Researcher: The target is an N-acetyltransferase domain-containing protein: MTGLSFRTAVAADLPRVVALIADDAIARSRTGEVGPPHEAAFASIDADPHNELVVVELDGEVVGTMQLTVIPGISRNGASRLLVEAVRVDRRLRGQGVGRAMMAWAHAWGVARGCTLAQLTSDKQRADAHRFYRSIGYEQSHEGFKRPLPPR

The starting minibinder is: MKKYKIDVPVASEKDDKVKYIPLIIPAGEDYKEFLIEILKQLYESEKNKKVRKEILKELKKLQ

Backbone model:
């Protein structure tokens, strides 16, 4: 491969980012449908100094994405945490070390911002993802609980 | 904008061989420190002795 470059997403990346997150769009389209909720979410992320939507480019094409958040905290002696979300790599590039490079970049991003712990959640059914994260030093030490919050 | 390219060593996901992933980093004032941190993060997670040795070689070139 010629080289991976990492950058902050811009609004024009949203169709591609949505397609990557959808996980099944590769068979039909390189672009996803972007609506007002996605645009509002992007504006909120862009305005938040603790949050970054990152895209990975190869040969001018966006081939990966992840969302990184710094979470200040009182626990753990005031340590900040890095939350890594929505890590996606184009199916054509899976198994080539791109994920390892993305995670190392994400961890370095967090360290530069004072993070001393990285955390993420993965779907219980994704054994390949669990094996990957364990292979790069993540420990399955906690349970995840989710509850919907109805709109006003 | 100036760009810096480096090949970072990783373990192949399919076997135990060393693979190099080329990264393109904007050449700003902090690019060297950021690149050193990327290599340190790869080293911290890597169990393959050959890959660890190659990461240390790349770190020495930057320090």
């Amino acid at each position: 491969m010629t080289g991976l470059s990492f950058r902050t997403a811009v609004a024009a990346d949203l169709p591609r980012v949505v397609a990557l997150i959808a996980d099944d769009a590769i068979a039909r389209s390189r672009t996803g449908e972007v609506g007002p909720p996605h645009e509002a979410a992007f504006a909120s992320i862009d305005a938040d100094p603790h949050n970054e939507l990152v895209v990975v480019e190869l040969d001018g094409e966006v081939v990966g994405t992840m969302q990184l958040t710094v979470i200040p905290g009182i626990s753990r002696n005031g340590a900040s945490r890095l939350l890594v979300e929505a890590v996606r790599v184009d199916r054509r590039l899976r198994g080539q070390g791109v994920g390892r490079a993305m995670m190392a970049w994400a961890h370095a991003w967090g360290v530069a911002r004072g993070c001393t712990l990285a955390q993420l959640t993965s779907d219980k059914q994704r054994a390949d993802a669990h094996r990957f994260y364990r292979s790069i030093g993540y420990e399955q030490s906690h349970e995840g609980f989710k509850r919907p919050l109805p709109p006003r | 904008m100036k760009k810096y390219k480096i090949d970072v060593p990783v373990a192949s996901e399919k076997d135990d061989k060393v693979k190099y992933i080329p990264l393109i980093i904007p050449a700003g004032e902090d690019y060297k420190e950021f690149l050193i941190e990327i290599l340190k993060q790869l080293y911290e997670s890597e169990k393959n002795k050959k890959v660890r040795k190659e990461i240390l070689k790349e770190l020495k070139k930057l320090q």

Modeller: Every structure and outcome here comes from computation, not measurement.

Researcher: Tell me what lysine in place of the binder's Leu23, with asparagine in place of Gln41, does to predicted affinity.

Modeller: Lowers it sharply, so the starting design remains the incumbent, our best so far. Leu23 rests against target Leu4, and Gln41 against target Ala104 and His107. The variant cannot be placed reliably. Burying a charge or shortening the glutamine's reach could each be responsible.

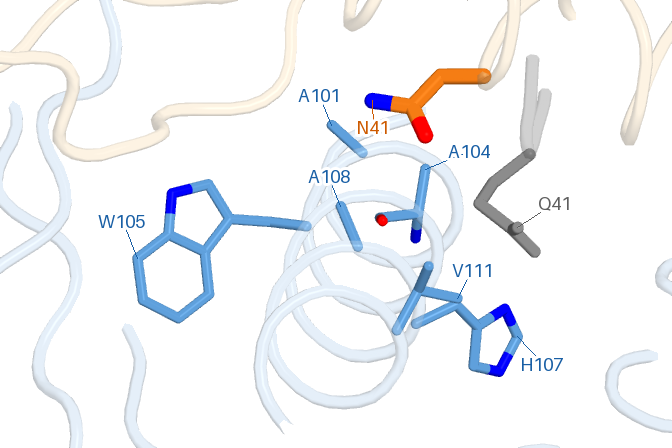
Asparagine in place of Gln41, overlaid on the earlier pose near Ala104 and His107, with the old side chain gray, the new orange and target residues blue. Throughout, dashed lines are the polar contacts of just the one model drawn; the discussion ignores those that don't recur across predictions.

Researcher: With methionine in place of Ser45, does the binder bind more or less avidly?

Modeller: More avidly, the predictions say, making this the incumbent. From the binder's helix, serine reaches only target Ile136. Methionine also meets Arg100, Met103, Ala104 and His107, and binder Glu46 gains a salt bridge to Arg100. A flexible, nonpolar chain probably fills space that serine leaves empty.

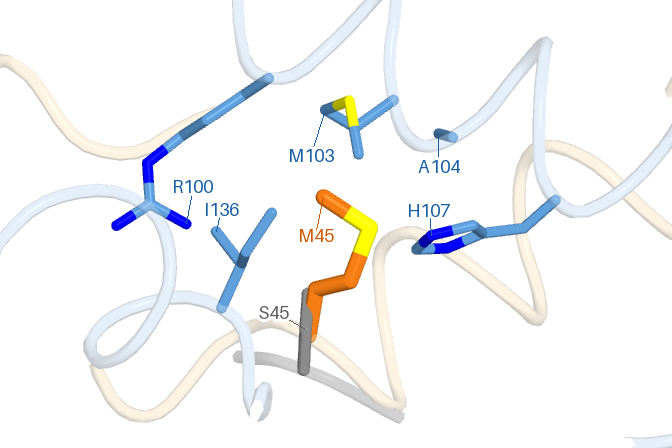
Methionine in place of Ser45, with target Arg100, Met103, Ala104, His107 and Ile136.

Researcher: Do phenylalanine in place of Ile21 and arginine in place of Lys47 strengthen or weaken the modelled complex?

Modeller: They weaken it greatly and are dropped. On the binder's second strand, position 21 keeps target Leu4 but trades Gly97 for Val98, while binder Lys19 loses its hydrogen bond to target Gln96. Either residue at loop position 47 only grazes the target, so I suspect the ring's bulk.

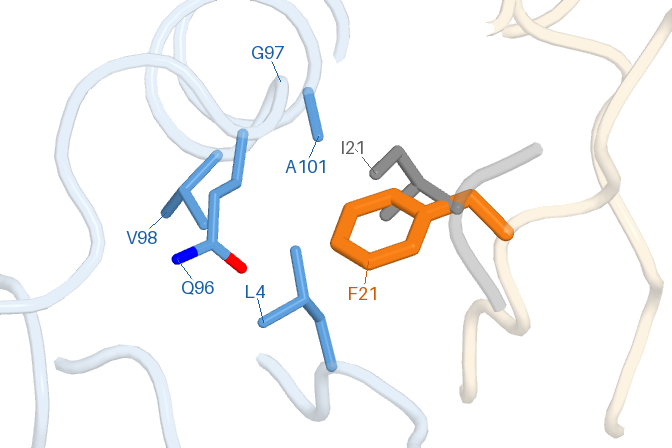
Phenylalanine in place of Ile21, near target Leu4, Gly97 and Val98.

Researcher: If histidine went in place of Ile21 and leucine in place of Met45, would the complex be more or less stable?

Modeller: Far less stable in the prediction; the incumbent stays. No dependable pose emerges. A polar ring may suit target Leu4 poorly, and leucine lacks methionine's reach, but their effects cannot be separated here.

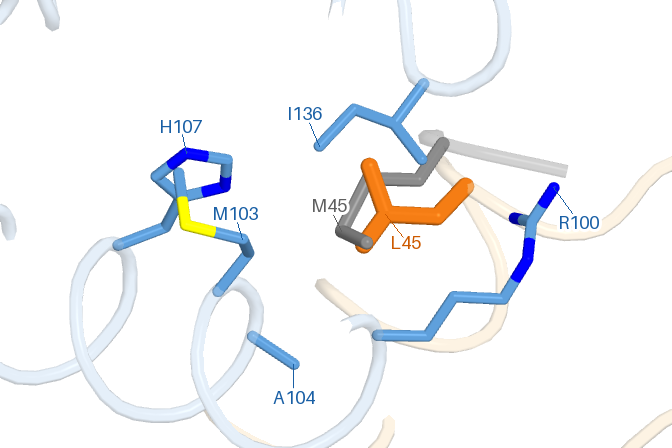
Leucine in place of Met45, near target Met103, Ala104 and Ile136.

Researcher: Isoleucine in place of Lys19 and valine in place of Ile21: keep or toss?

Modeller: Keep both; predicted binding improves. Ile19 still touches target Gln96, without lysine's hydrogen bond, and Val21 retains target Leu4 and Gly97. Both branched residues favor strands, which may help, but the contacts don't explain the gain.

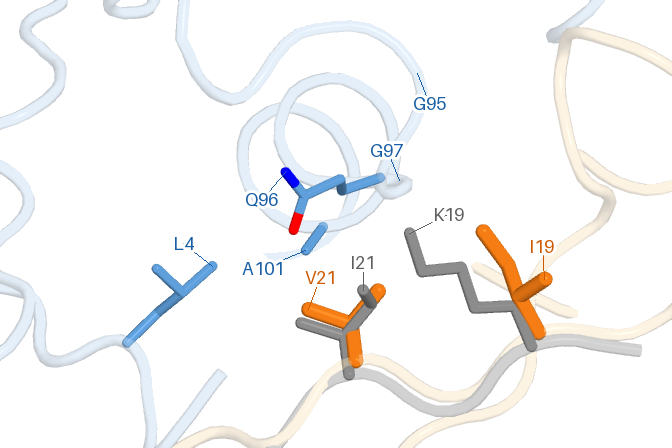
Valine in place of Ile21 and isoleucine in place of Lys19, with target Leu4, Gln96 and Gly97.

Researcher: In which direction do leucine in place of Phe34 and arginine in place of Met45 push predicted binding?

Modeller: Steeply downward, so neither stays. The incumbent's Phe34 lies against Trp105, Ala108 and Trp109 on the target's helix. The variant's position is uncertain; losing that aromatic ring or bringing positive charge near target Arg100 could each hurt.

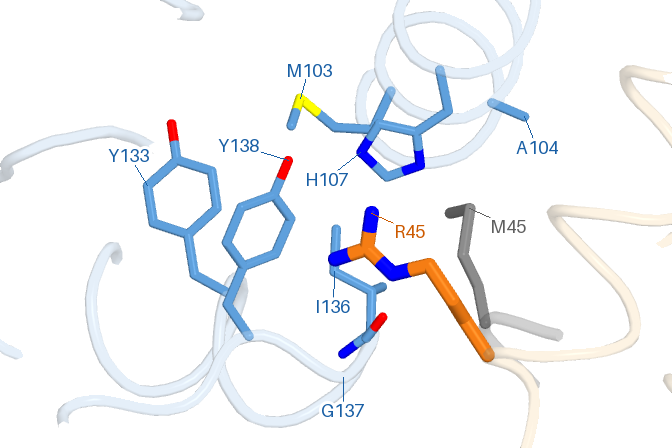
Arginine in place of Met45, overlaid on the earlier pose near target Met103, His107 and Ile136.

Researcher: Tell me what glutamine in place of Ile24, with tryptophan in place of Met45, does to affinity.

Modeller: Lowers predicted affinity considerably; both go. Ile24 pairs backbone to backbone with target Leu4 and touches Gly3, whereas glutamine only meets target Ser5. Tryptophan keeps methionine's partners and adds a hydrogen bond to Ile136's backbone. The lost strand pairing looks costly, though tryptophan's bulk could contribute.

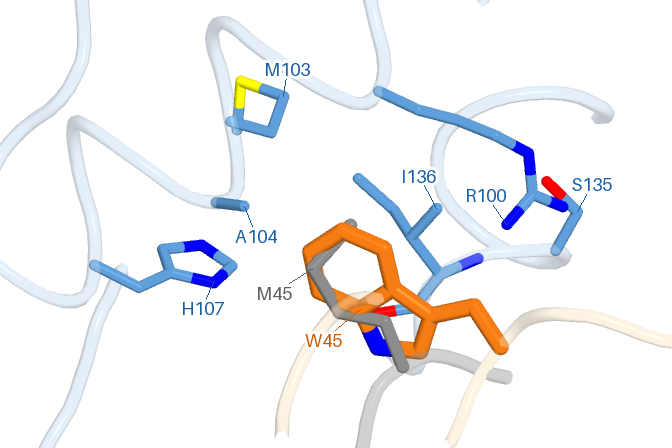
Tryptophan in place of Met45, among target Arg100, Met103, His107 and Ile136.

Researcher: After methionine in place of Phe34 and tryptophan in place of Glu37, is binding more or less avid?

Modeller: Much less, by prediction, and the incumbent holds. Phe34 normally meets the target's tryptophans, and Glu37 its Ala108 and Val111. The variant finds no convincing arrangement, perhaps from removing one ring or crowding in another.

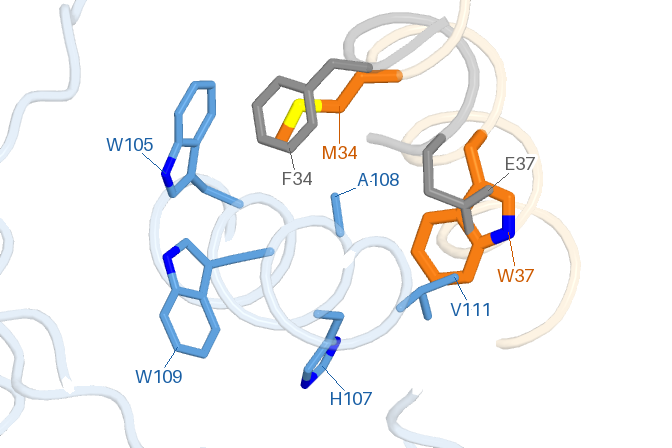
Methionine in place of Phe34 and tryptophan in place of Glu37, near target Trp105, Trp109 and Val111.

Researcher: Do glycine in place of Lys5 and lysine in place of Glu37 strengthen or weaken the complex?

Modeller: They weaken the modelled complex markedly and are discarded. Glycine gives up Lys5's hydrogen bond to the backbone of target Thr2, position 37 keeps Val111 but loses Ala108, and the binder shifts. A loosened first strand or the reversed charge might explain it.

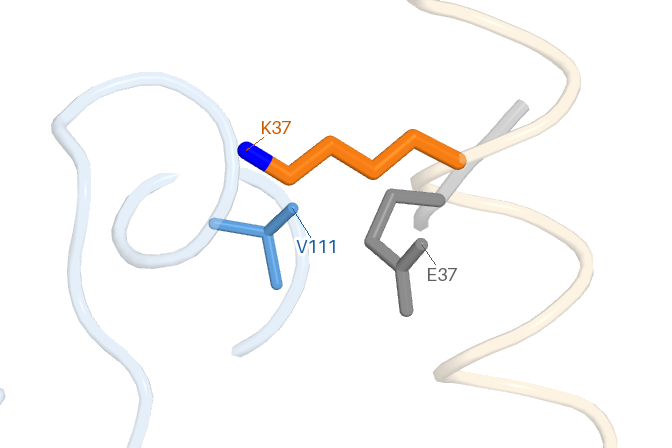
Lysine in place of Glu37 beside target Val111, with the old binder overlaid on the new pose.

Researcher: With asparagine in place of Lys17 and glutamine in place of Val21, would the complex be more or less stable?

Modeller: Predicted to be much less stable, so we leave both. Neither residue at 17 makes lasting target contact. Gln21 keeps target Leu4 but loses Gly97, suggesting this spot prefers something compact and nonpolar.

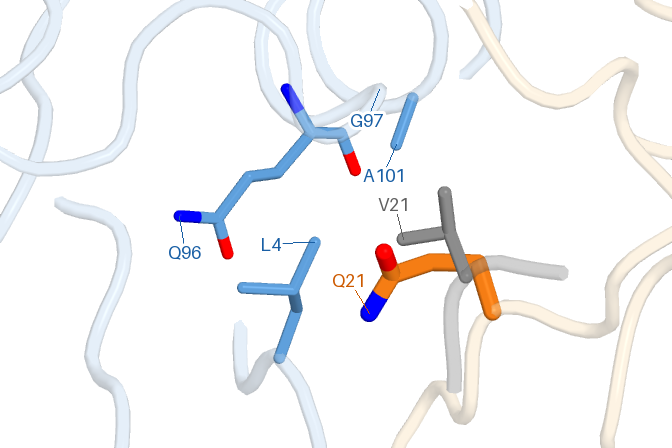
Glutamine in place of Val21, near target Leu4 and Gly97.

Researcher: Lysine in place of Met45: keep or toss?

Modeller: Toss; predicted binding worsens. Lysine touches target Ile136 and Gly137, abandoning Arg100, Met103, Ala104 and His107. It is long and flexible too, but its charged tip presumably avoids the largely nonpolar site.

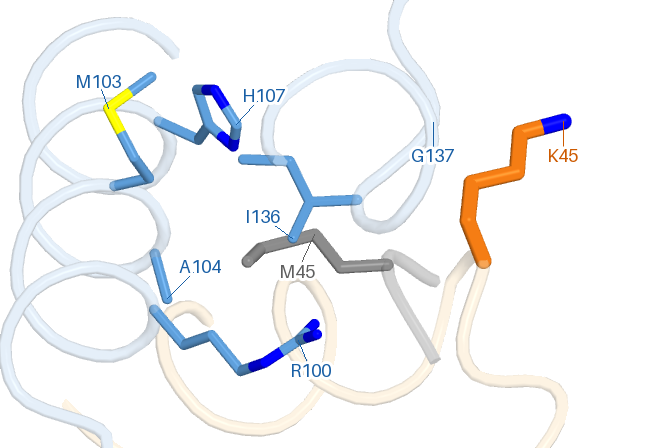
Lysine in place of Met45, with target Met103, Ala104, Ile136 and Gly137.

Researcher: Which way do glutamine in place of Val10 and phenylalanine in place of Pro22 push binding?

Modeller: Far downward in the prediction; neither is retained. Val10 touches target Arg100, while Pro22 nestles against the target's first residues and hydrogen-bonds through its backbone to Leu4. The variant has no trustworthy pose, possibly because phenylalanine disrupts that snug pairing, though glutamine may share the blame.

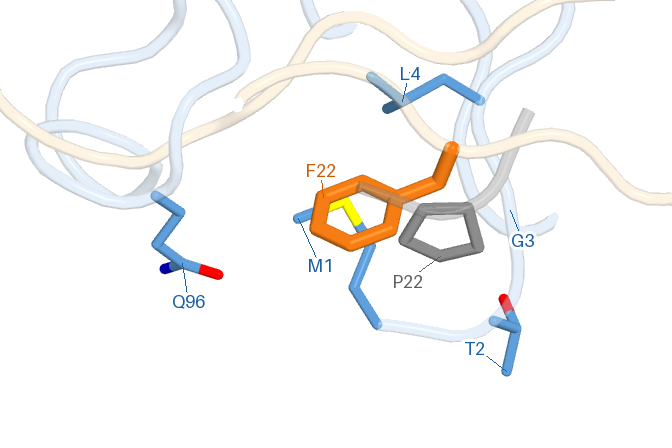
Phenylalanine in place of Pro22, overlaid on the earlier pose near target Met1, Thr2, Gly3 and Leu4.

Researcher: Tell me what glycine in place of Ala11, with leucine in place of Met45, does to predicted affinity.

Modeller: Lowers it, leaving the incumbent unchanged. Glycine preserves the backbone hydrogen bond to target Arg100. Leucine keeps target Met103, Ala104 and Ile136 but misses Arg100 and His107. Shorter reach is a plausible cause, as is glycine's flexibility.

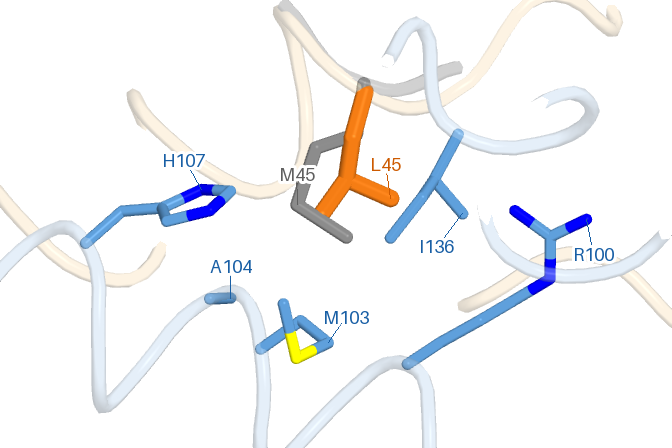
Leucine in place of Met45, with target Arg100, Met103, Ala104, His107 and Ile136.

Researcher: After serine in place of Gln41 and arginine in place of Met45, is binding more or less avid?

Modeller: Far less avid, as modelled, so both are rejected. Serine hydrogen-bonds to target His107 but loses Ala104. Arginine leaves all of methionine's partners for target Gly137, echoing lysine. One new hydrogen bond apparently cannot replace that packing.

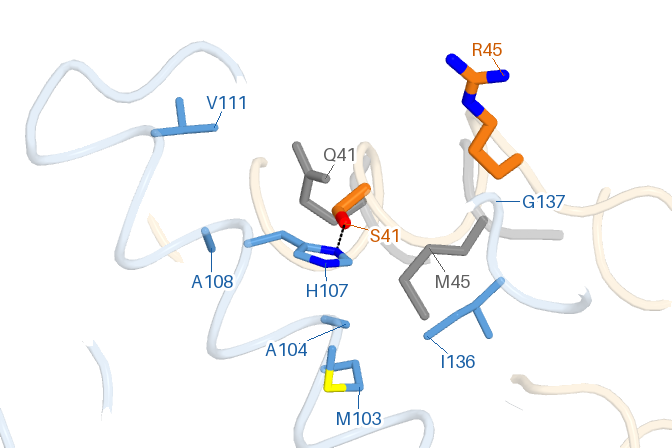
Arginine in place of Met45 and serine in place of Gln41, near target Ala104, His107 and Gly137.

Researcher: Do tryptophan in place of Leu23 and glutamate in place of Leu42 strengthen or weaken the complex?

Modeller: They weaken it severely in the prediction, and the incumbent stands. Tryptophan extends beyond target Leu4 to Phe6, Ala101 and Trp105, but binder Lys5, Val10 and Ile19 lose contacts. Glutamate puts charge against target Ala104, where leucine sat. Crowding or charge burial could outweigh the added contact.

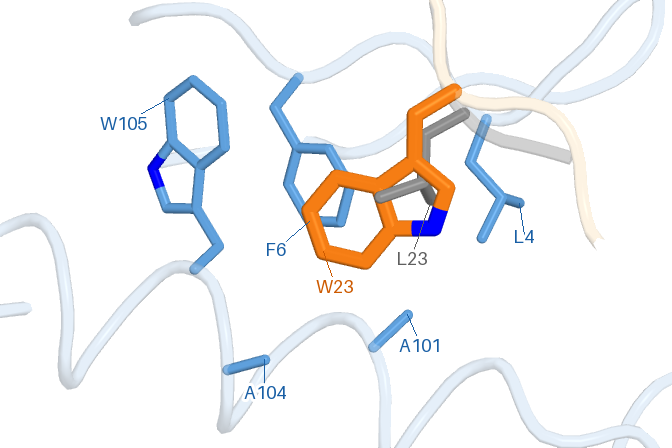
Tryptophan in place of Leu23, among target Leu4, Phe6, Ala101 and Trp105.

Researcher: If threonine went in place of Ile38, would the complex be more or less stable?

Modeller: Much less stable by computation, so isoleucine stays. It leans on target Trp105, whereas threonine touches Ala104 instead. The smaller, polar side chain probably cannot cover the tryptophan's broad ring.

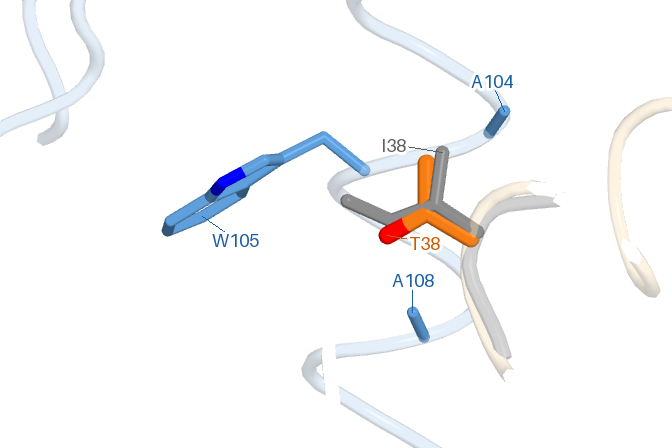
Threonine in place of Ile38, near target Ala104 and Trp105.

Researcher: Leucine in place of Val8 and aspartate in place of Glu13: keep or toss?

Modeller: Keep both; predicted binding improves. On the binder's first strand, leucine brushes target Ala101 where valine had no stable contact, and aspartate gives up glutamate's contact with Phe132. Binder Val10 gains target Gly97 and a backbone hydrogen bond to Arg100, whose packing partner becomes Ala11. That resettling may help, but neither mutation can be credited alone.

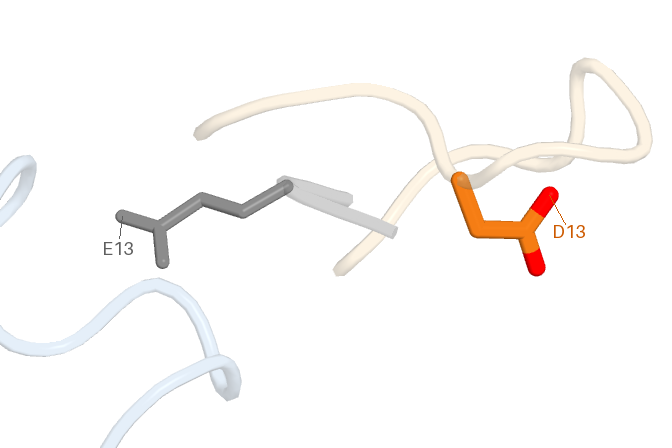
Aspartate in place of Glu13, with the old binder overlaid on the new pose and no target residue close enough to draw.

Researcher: Which design is best overall?

Modeller: That one, carrying Leu8, Asp13, Ile19, Val21 and Met45. Its predicted binding far exceeds the starting design's, and its interface is modelled confidently. Its sequence is: MKKYKIDLPVASDKDDKVIYVPLIIPAGEDYKEFLIEILKQLYEMEKNKKVRKEILKELKKLQ

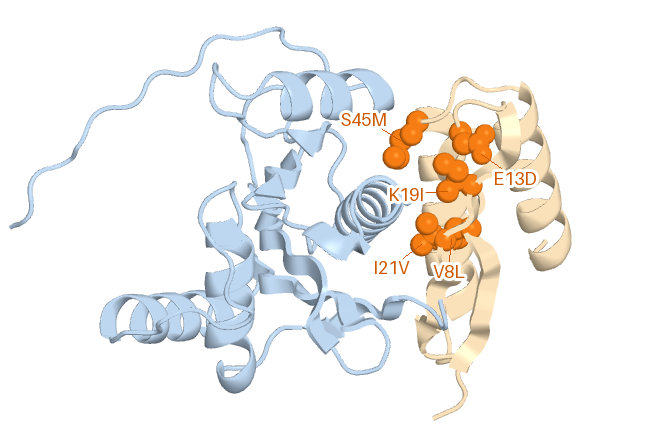
The final complex, target pale blue and binder pale orange, with side chains changed from the start as orange spheres.

Researcher: What does this target want from a binder?

Modeller: The predictions favor a strand and a helix working together. Binder Pro22 and Ile24 pair with target Leu4's backbone, alongside a compact nonpolar residue at 21 and Leu23 against target Phe6. Binder Lys5 hydrogen-bonds to target Thr2, while binder Val10 and Glu46 hold target Arg100.

On the binder's helix, they favor aromatic Phe34 and hydrophobic Ile38 against target Trp105, with Glu37, Gln41 and Leu42 covering the same target helix. Position 45 does best with long, flexible, uncharged methionine between target Ala104 and Ile136.

Single mutations argue against lysine at 45 and threonine at 38. Paired mutations suggest, less firmly, avoiding rings or polar groups at 21, charge at 23 or 42, shorter residues at 41, losing the ring at 34, and disturbing the strand pairing.